This site on a Csa5-family CRISPR-associated protein from TACK group archaea poses a mixed chemical problem. Its largely helical surface places small nonpolar side chains and exposed backbone beside acids and bases, so an antibody Fv has to cover the nonpolar patches without burying unpaired charges.

Target: MSESLTEINLDPISKLLAVIIAENGDYSHVDKLGYVVSPDLAVYYLREALRDYSSLMNKTKWTNPKAYSVAKEIKMKSVEYIIDKISRINDPREVRRIVATIAAKALAKANSLRIETQEKEEGGEK

Starting Fv: VH: EVQLVQSGAEVKKPGESLKISCKGSNYTLTNVFIGWVRQMPGKGLEWMGIIYLGSGKTRYSPSFQGQVTISADKSITTAYLQWSSLKASDTAMYYCARGRFFDFSIPMHLWGQGTLVTVSS VL: DIVMTQTPLSSPVTLGQPASISCRSSQSVKSFFGGNMLSWLQQRPGQPPRLLIYEGSKRAGGVPDRFSGSGAGTDFTLKISRVEAEDVGVYYCMQYYQYPITFGGGTKVEIK

Computed backbone of the complex, before any changes:
């Protein structure tokens, strides 16, 4: 049985990436995680995708209140734990699967945040 | 129908400042990207930069970084392109275009009518 | 930056005959989680650009089915199966996989 990252809650890192996408409007560094094939590259690209974290968390004004609500609940220790566990995976196929799962969850969550904040664009409501 | 309406043509002299606008209708632009595209007379299209109307986050093409300022006023769904000091080489048609927030499917599907800027001594 | 190279520069075509325009990117514009992030724009004389094709092959609303896009990764083609008079103009490919967004140099389609 592998109690590995398949059983570990990936939500903290995927939610953090989703918030970054939602506030920056750029998914490309998260999309590039789908091409990752090694633990070293996984850690590198995850950290690149998260590099806006500090500036994001220092913002005094947020335009997306649901993204803000998600951001303030994220525990960085959980994010670091997940990155550490990824860094220890030796099987390239497992790394690719886990990182692609993180990226897919992040994109889906970012889209969910978009839908909730984009209700005004659909019109005809009310 | 959703439209992007740009401000009118401008005739300017080198050294003057200028701010042109791109206004969305029907409040469909609150969570979209507005991009600016230059077309010099007889030439192709050049992407200048983009602004996310939600957060105000901007990205510039390297060729235009420091040359223009892109900004927005989301309360009136309007994006702006401005120069602090125009050059004759800024003579061109300027388009704005809308992309949806995080939309891999339909980028820049809606274009403004263009603003002609003429800069001459 | 992703460089977009279009050929030909000019495509004179007899009415009713096909036209084919090529676009090559310096690196892949294929999204891992999405499609090919490549669009085709049409600019008729005196008009702003108009979206024809997105994701390499999907027609935008209101675009006639004589326009088709194909290709993947780095090589893309726009075809007009039977050129009509209103198809005169300049056609641009555009990648939107990553910033900066970049355009091809354009292909002028004209009636000979």
């Amino acid at each position: 049985m592998s109690e590995s990252l398949t059983e570990i809650n990936l939500d903290p890192i995927s939610k953090l990436l989703a918030v970054i996408i939602a506030e920056n409007g750029d998914y490309s560094h998260v999309d590039k995680l789908g091409y990752v094939v090694s633990p070293d590259l996984a850690v590198y690209y995850l950290r690149e995708a998260l590099r806006d974290y500090s500036s994001l968390m220092n913002k005094t004004k947020w335009t997306n209140p649901k993204a803000y609500s998600v951001a303030k609940e994220i525990k960085m220790k959980s994010v670091e734990y997940i990155i550490d566990k990824i860094s220890r995976i030796n099987d390239p196929r497992e790394v690719r699967r886990i990182v692609a799962t993180i990226a897919a969850k992040a994109l889906a969550k970012a889209n969910s945040l978009r839908i909730e904040t984009q209700e005004k664009e659909e019109g005809g409501e009310k | 129908e959703v439209q992007l309406v740009q401000s009118g043509a401008e005739v300017k002299k080198p050294g003057e400042s200028l701010k042109i606008s791109c206004k969305g209708s029907n409040y469909t632009l609150t969570n979209v990207f507005i991009g600016w595209v230059r077309q010099m007379p007889g030439k192709g299209l050049e992407w200048m930069g983009i602004i996310y109307l939600g957060s105000g986050k901007t990205r510039y093409s390297p060729s235009f970084q420091g040359q223009v300022t892109i900004s927005a006023d989301k309360s009136i769904t309007t994006a702006y392109l401005q120069w602090s000091s125009l050059k004759a080489s800024d003579t061109a048609m300027y388009y704005c275009a809308r992309g949806r927030f995080f939309d891999f499917s339909i980028p820049m599907h809606l274009w403004g009518q263009g603003t002609l800027v003429t800069v001459s001594s | 930056d992703i460089v977009m190279t279009q050929t030909p520069l000019s495509s004179p075509v007899t009415l009713g005959q096909p036209a084919s325009i090529s676009c090559r990117s310096s690196q892949s514009v294929k999204s891992f989680f999405g499609g090919n992030m490549l669009s085709w724009l049409q600019q008729r004389p005196g008009q702003p650009p108009r979206l024809l094709i997105y994701e390499g092959s999907k027609r935008a609303g209101g675009v006639p089915d004589r326009f088709s896009g194909s290709g993947a990764g780095t090589d893309f083609t726009l075809k007009i199966s039977r050129v009509e008079a209103e198809d005169v103009g300049v056609y641009y490919c555009m990648q939107y996989y990553q910033y900066p967004i970049t355009f091809g140099g354009g292909t002028k389609v004209e009636i000979k």

H: and L: mark heavy- and light-chain residues, target residues have no prefix, and numbering is sequential along each chain. All structures and binding changes here are computational predictions, not experimental observations.

At the start, CDR-H3 lays three phenylalanines against a patch that includes I21, Y27 and L107. CDR-L1 sits over D31, G34 and Y35, while H:R59 pairs with D26. Each mutant is made from the baseline, the best design so far, and compared with it.

## Mutant 1: H:52 and L:99

H:Y52->N/L:Y99->D is expected to lower affinity sharply. H:Y52 only grazes A22 and E23, whereas L:Y99 in CDR-L3 rests on D26. The mutant has no reliable pose, but replacing that ring with a carboxylate plausibly trades packing for repulsion.

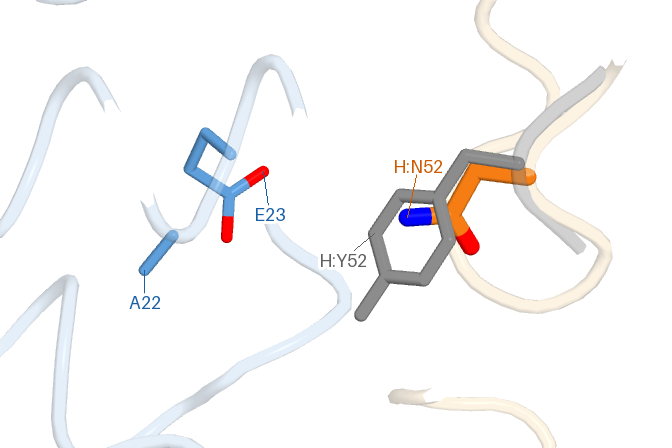
H:Y52->N near A22 and E23, overlaid on the baseline pose, with the old side chain gray, the new one orange and target residues blue. These views use one predicted model apiece and draw its polar contacts as dashes; the discussion ignores those that don't recur across predictions.

## Mutant 2: H:101 and L:32

Versus the baseline, H:F101->E/L:F32->W is predicted to bind far worse. H:F101 covers A22 and G25, and L:F32 lies against G34 and Y35 while its backbone hydrogen-bonds to D31 and Y35. Without a trustworthy pose, a buried charge and an oversized ring both remain possible causes.

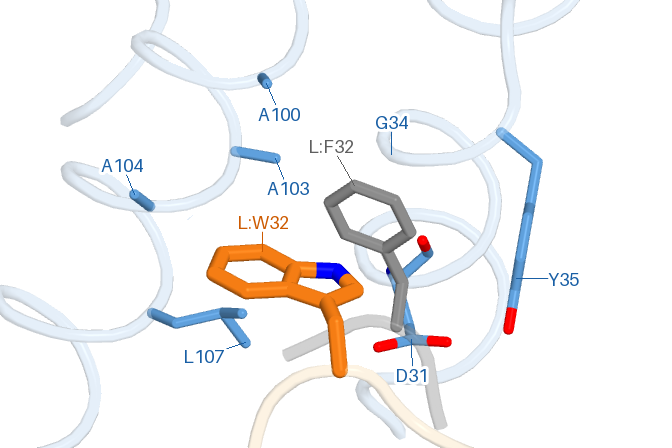
L:F32->W overlaid on the baseline pose, with D31, G34 and Y35.

## Mutant 3: H:102 and L:33

The computed effect of H:F102->L/L:F33->R on binding is negative. H:F102 contacts I21, Y27 and R114, and L:F33 sits on D31, G34, A103, A104 and L107. Leucine offers less surface, and arginine seems ill suited to a mostly nonpolar patch, though the mutant's placement is uncertain.

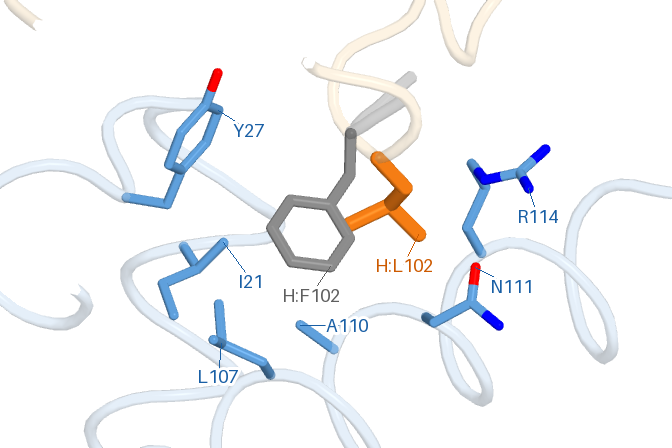
H:F102->L with I21, Y27, L107 and R114.

## Mutant 4: H:52 and L:32

H:Y52->K/L:F32->N is worth a look, because it is predicted to impair binding. H:Y52 has little contact to lose, while asparagine cannot match the L:F32 ring on G34 and Y35. That points tentatively to the light chain, with no dependable pose to confirm it.

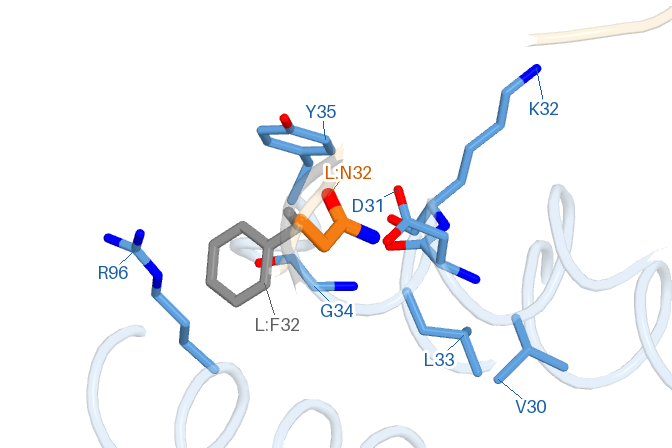
L:F32->N overlaid on the baseline pose, with D31, G34, Y35 and R96.

## Mutant 5: H:52 and H:57

H:Y52->K/H:K57->S is expected to raise affinity greatly. Where tyrosine merely brushed the target, H:K52 forms a salt bridge with E23, packs against it and hydrogen-bonds to the A22 backbone. Also in CDR-H2, H:S57 exchanges a marginal touch on N24 for a hydrogen bond to K59, and elsewhere L:Y97 gains packing on D31.

Better polar pairing probably explains the gain, though neither change is isolated. The shared lysine also makes L:F32->N the likelier liability in mutant 4. This mutant becomes the baseline.

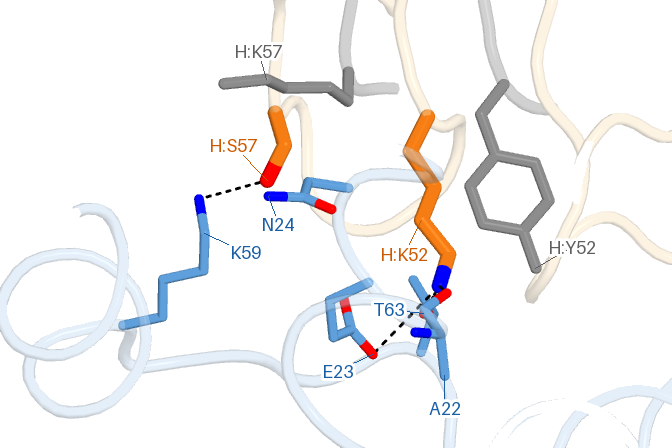
H:Y52->K/H:K57->S with A22, E23, N24 and K59.

## Mutant 6: L:31 and L:96

Against the new baseline, L:S31->K/L:Y96->M binds far worse in the model. L:K31 leans on Y27 and D31 but lacks serine's hydrogen bond to D31, and L:M96 loses the backbone hydrogen bond to Y27. The Fv shifts, breaking the salt bridge from H:R59 to D26, and a new one from H:R100 to E119 apparently cannot compensate.

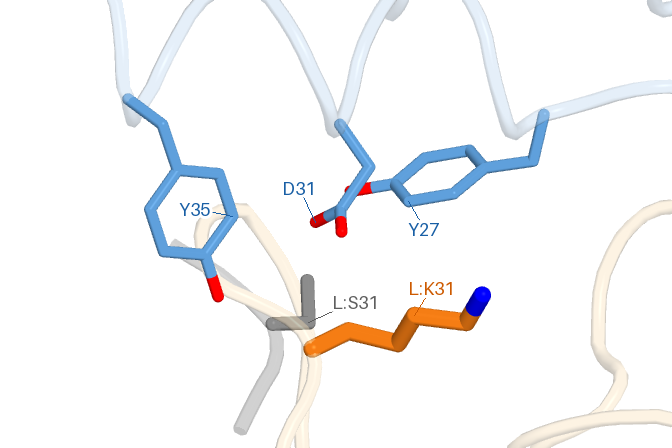
L:S31->K with Y27, D31 and Y35.

## Mutant 7: H:31 and H:33

The predicted effect of H:N31->Q/H:F33->H is strongly negative. In CDR-H1, H:31 makes only glancing contacts either way, but histidine gives up most of the H:F33 packing on N24 and G25. The pose moves and H:F102 leaves Y27 and L107, suggesting that the larger, less polar ring helps seat the heavy chain.

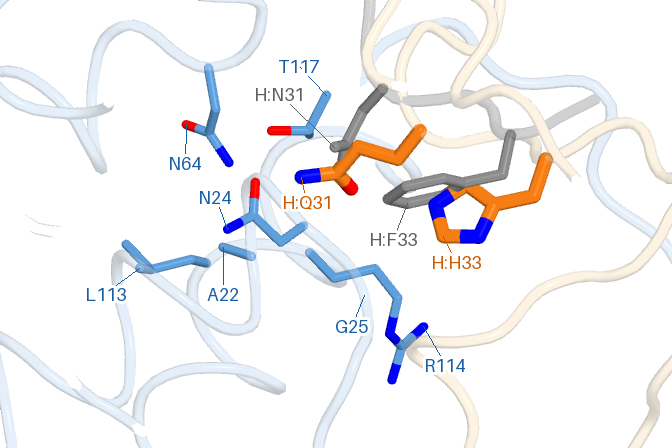
H:N31->Q/H:F33->H with A22, N24, G25, N64 and T117.

## Mutant 8: H:52 and H:103

H:K52->N/H:D103->K merits a look, because it is predicted to improve binding. H:N52 gives up the E23 salt bridge and the bond to A22, and hydrogen-bonds to the E23 backbone instead. H:K103 just reaches N111 and R114, where aspartate had no stable contact.

Neither local difference clearly explains the gain, which may come from redistributed packing. H:F33 picks up E23, framework H:K74 meets T63 and H:S105 meets Y27, while H:F102 releases Y27, L107 and N111. Both changes enter the baseline.

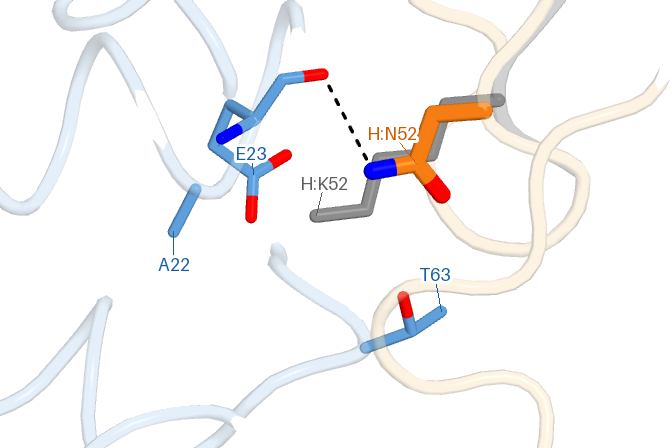
H:K52->N with A22, E23 and T63.

## Mutant 9: H:52 and H:104

H:N52->H/H:F104->R is expected to weaken binding severely. Histidine loses the bond to the E23 backbone, and arginine finds no lasting partner where H:F104 covered Y27 and L107. The pose shifts, taking H:S105 and L:Y97 off Y27 too, so lost packing around that ring probably contributes.

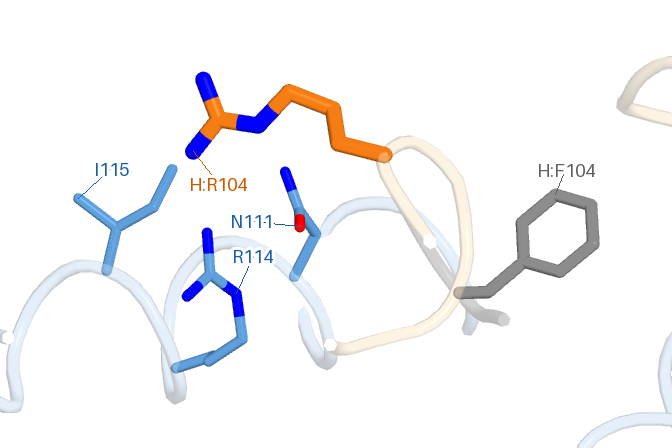
H:F104->R with N111, R114 and I115, the baseline overlaid on the mutant pose.

## Mutant 10: H:57 and H:101

Compared with the baseline, H:S57->K/H:F101->R is predicted to bind much worse. The restored lysine gains packing on N24 and a salt bridge to D52. However, H:R101 only skims R114 and E125, where phenylalanine lay against I21, A22 and R114, and L:Y99 loses its bond to the N24 backbone. These losses seem to outweigh the new ion pair.

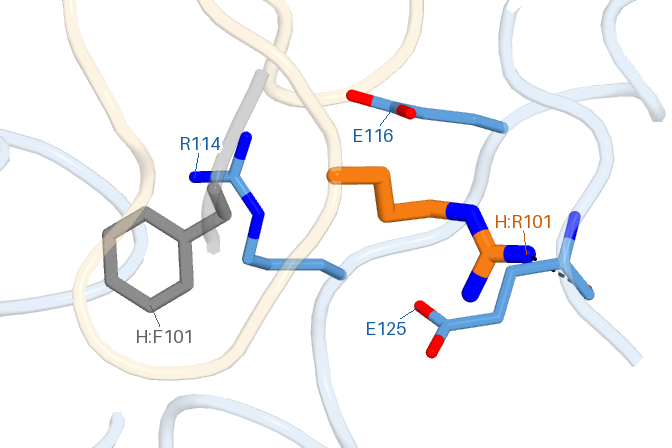
H:F101->R with R114, E116 and E125, the baseline overlaid on the mutant pose.

## Mutant 11: H:26 and L:97

The modelled effect of H:N26->G/L:Y97->W is heavily negative. H:N26 has no persistent target contact, while L:Y97 fits against Y27, D31 and K32 and hydrogen-bonds to D31. Tryptophan is bulkier and lacks the hydroxyl, but with no settled pose, a loosened CDR-H1 cannot be excluded.

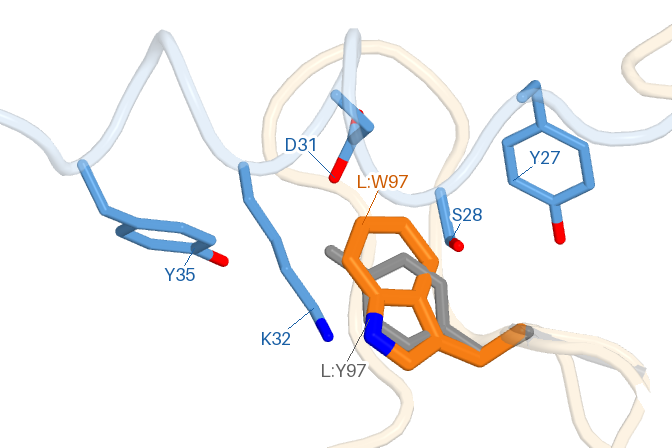
L:Y97->W overlaid on the baseline pose, with Y27, D31 and K32.

## Mutant 12: L:96 and L:97

L:Y96->F/L:Y97->K is worth examining, because it greatly impairs predicted binding. L:Y96 bonds to Y27 through backbone, which phenylalanine could in principle preserve. Lysine at L:97 might pair with D31, but it removes a ring and brings positive charge near K32. No reliable pose tests this reading.

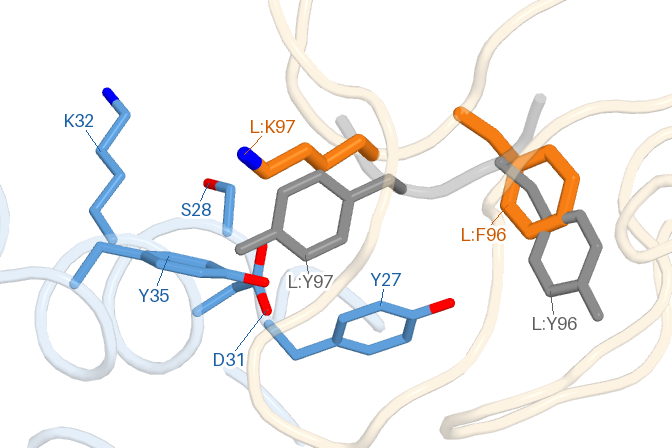
L:Y96->F/L:Y97->K with Y27, S28, D31 and K32.

## Mutant 13: H:101 and L:97

H:F101->R/L:Y97->W is expected to reduce affinity steeply. Each change has already appeared in a much weaker mutant by prediction. Together they presumably disturb both the I21/A22 patch and the contacts around D31, although the resulting geometry is unresolved.

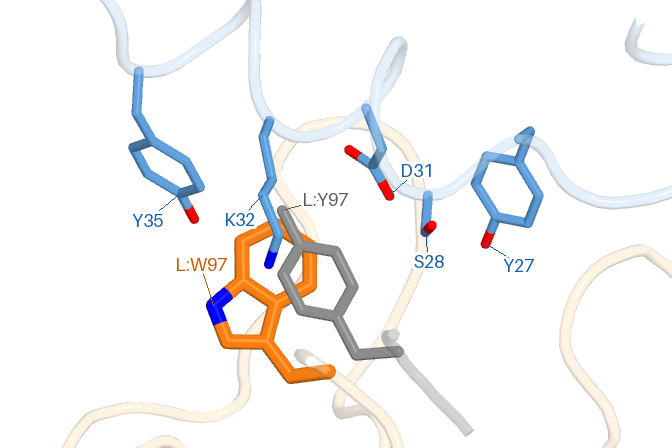
L:Y97->W with Y27, D31, K32 and Y35.

## Mutant 14: H:33 and L:33

Relative to the baseline, H:F33->R/L:F33->R is computed to bind far worse. H:F33 covers E23 through G25, and L:F33 spans D31, G34 and the helical face from A100 to L107. The mutant cannot be placed with confidence, but nearby acids seem insufficient to justify exchanging both rings for charges.

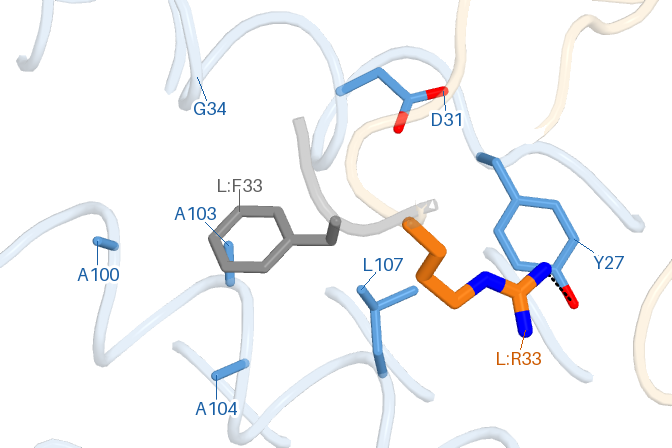
L:F33->R with D31, G34, A100, A103, A104 and L107.

## Mutant 15: H:28 and L:99

The predicted effect of H:T28->Q/L:Y99->L is strongly negative. H:T28 scarcely reaches T117, whereas L:Y99 lies over G25 and D26 and hydrogen-bonds to the N24 backbone. Leucine supplies neither a flat face nor a hydroxyl. Although the pose is uncertain, this fits mutant 1, whose other change, asparagine at H:52, is now in the baseline.

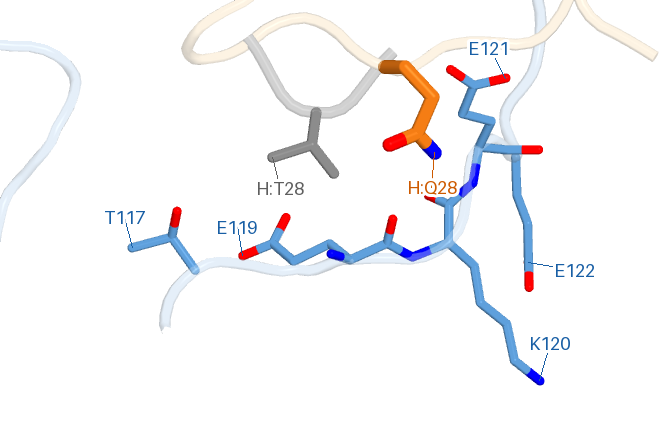
H:T28->Q overlaid on the baseline pose, with T117, E119 and E121.

## Mutant 16: H:103 and L:98

H:K103->G/L:Q98->E deserves a look, because it is predicted to impair binding. L:E98 turns a hydrogen bond with K32 into a salt bridge, and H:103 stays marginal to N111 and R114, so the local contacts do not explain the loss. Glycine may loosen CDR-H3, and H:K74 now approaches the like-charged K61.

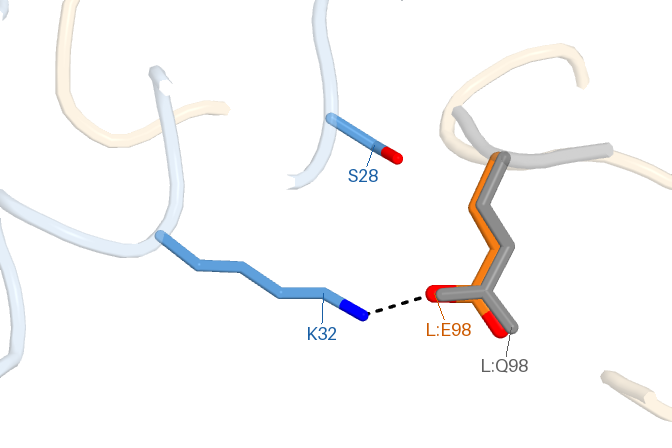
L:Q98->E with S28 and K32.

## The best design and what the target wants

Mutant 8 is the best overall, and is predicted to bind far better than the start, with a confidently modelled interface. Its net changes are H:Y52->N/H:K57->S/H:D103->K.

Final Fv: VH: EVQLVQSGAEVKKPGESLKISCKGSNYTLTNVFIGWVRQMPGKGLEWMGIINLGSGSTRYSPSFQGQVTISADKSITTAYLQWSSLKASDTAMYYCARGRFFKFSIPMHLWGQGTLVTVSS VL: DIVMTQTPLSSPVTLGQPASISCRSSQSVKSFFGGNMLSWLQQRPGQPPRLLIYEGSKRAGGVPDRFSGSGAGTDFTLKISRVEAEDVGVYYCMQYYQYPITFGGGTKVEIK

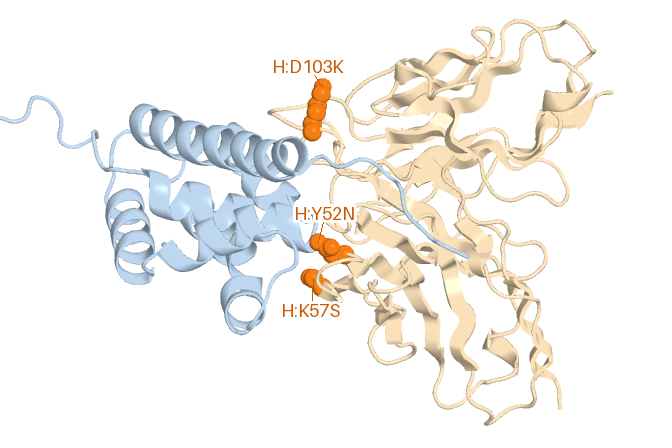
The final complex, with the target pale blue, the Fv pale orange and side chains that differ from the start as orange spheres.

The predictions favor aromatic coverage edged with well-placed hydrogen bonds, though paired changes make every single-position preference an inference. Phenylalanines carry much of the interface: H:F33 on E23 through G25, H:F101 on I21, A22 and R114, H:F104 on Y27 and L107, L:F32 on G34 and Y35, and L:F33 on the alanine-rich helix. Tyrosine suits L:97 and L:99, where it both packs and hydrogen-bonds.

Around these rings, the favored design keeps L:S31 and the CDR-L1 backbone bonded to D31, neutral L:Q98 beside K32, and H:R59 paired with D26 and D52. It uses small polar residues at H:52 and H:57, together with lysine at H:103. Lysine at H:52 also fares well alongside H:S57.

The predictions argue against replacing the well-packed rings with charged or smaller side chains, or enlarging L:32 or L:97 to tryptophan. They also give no reason to pursue a new salt bridge at the expense of existing packing.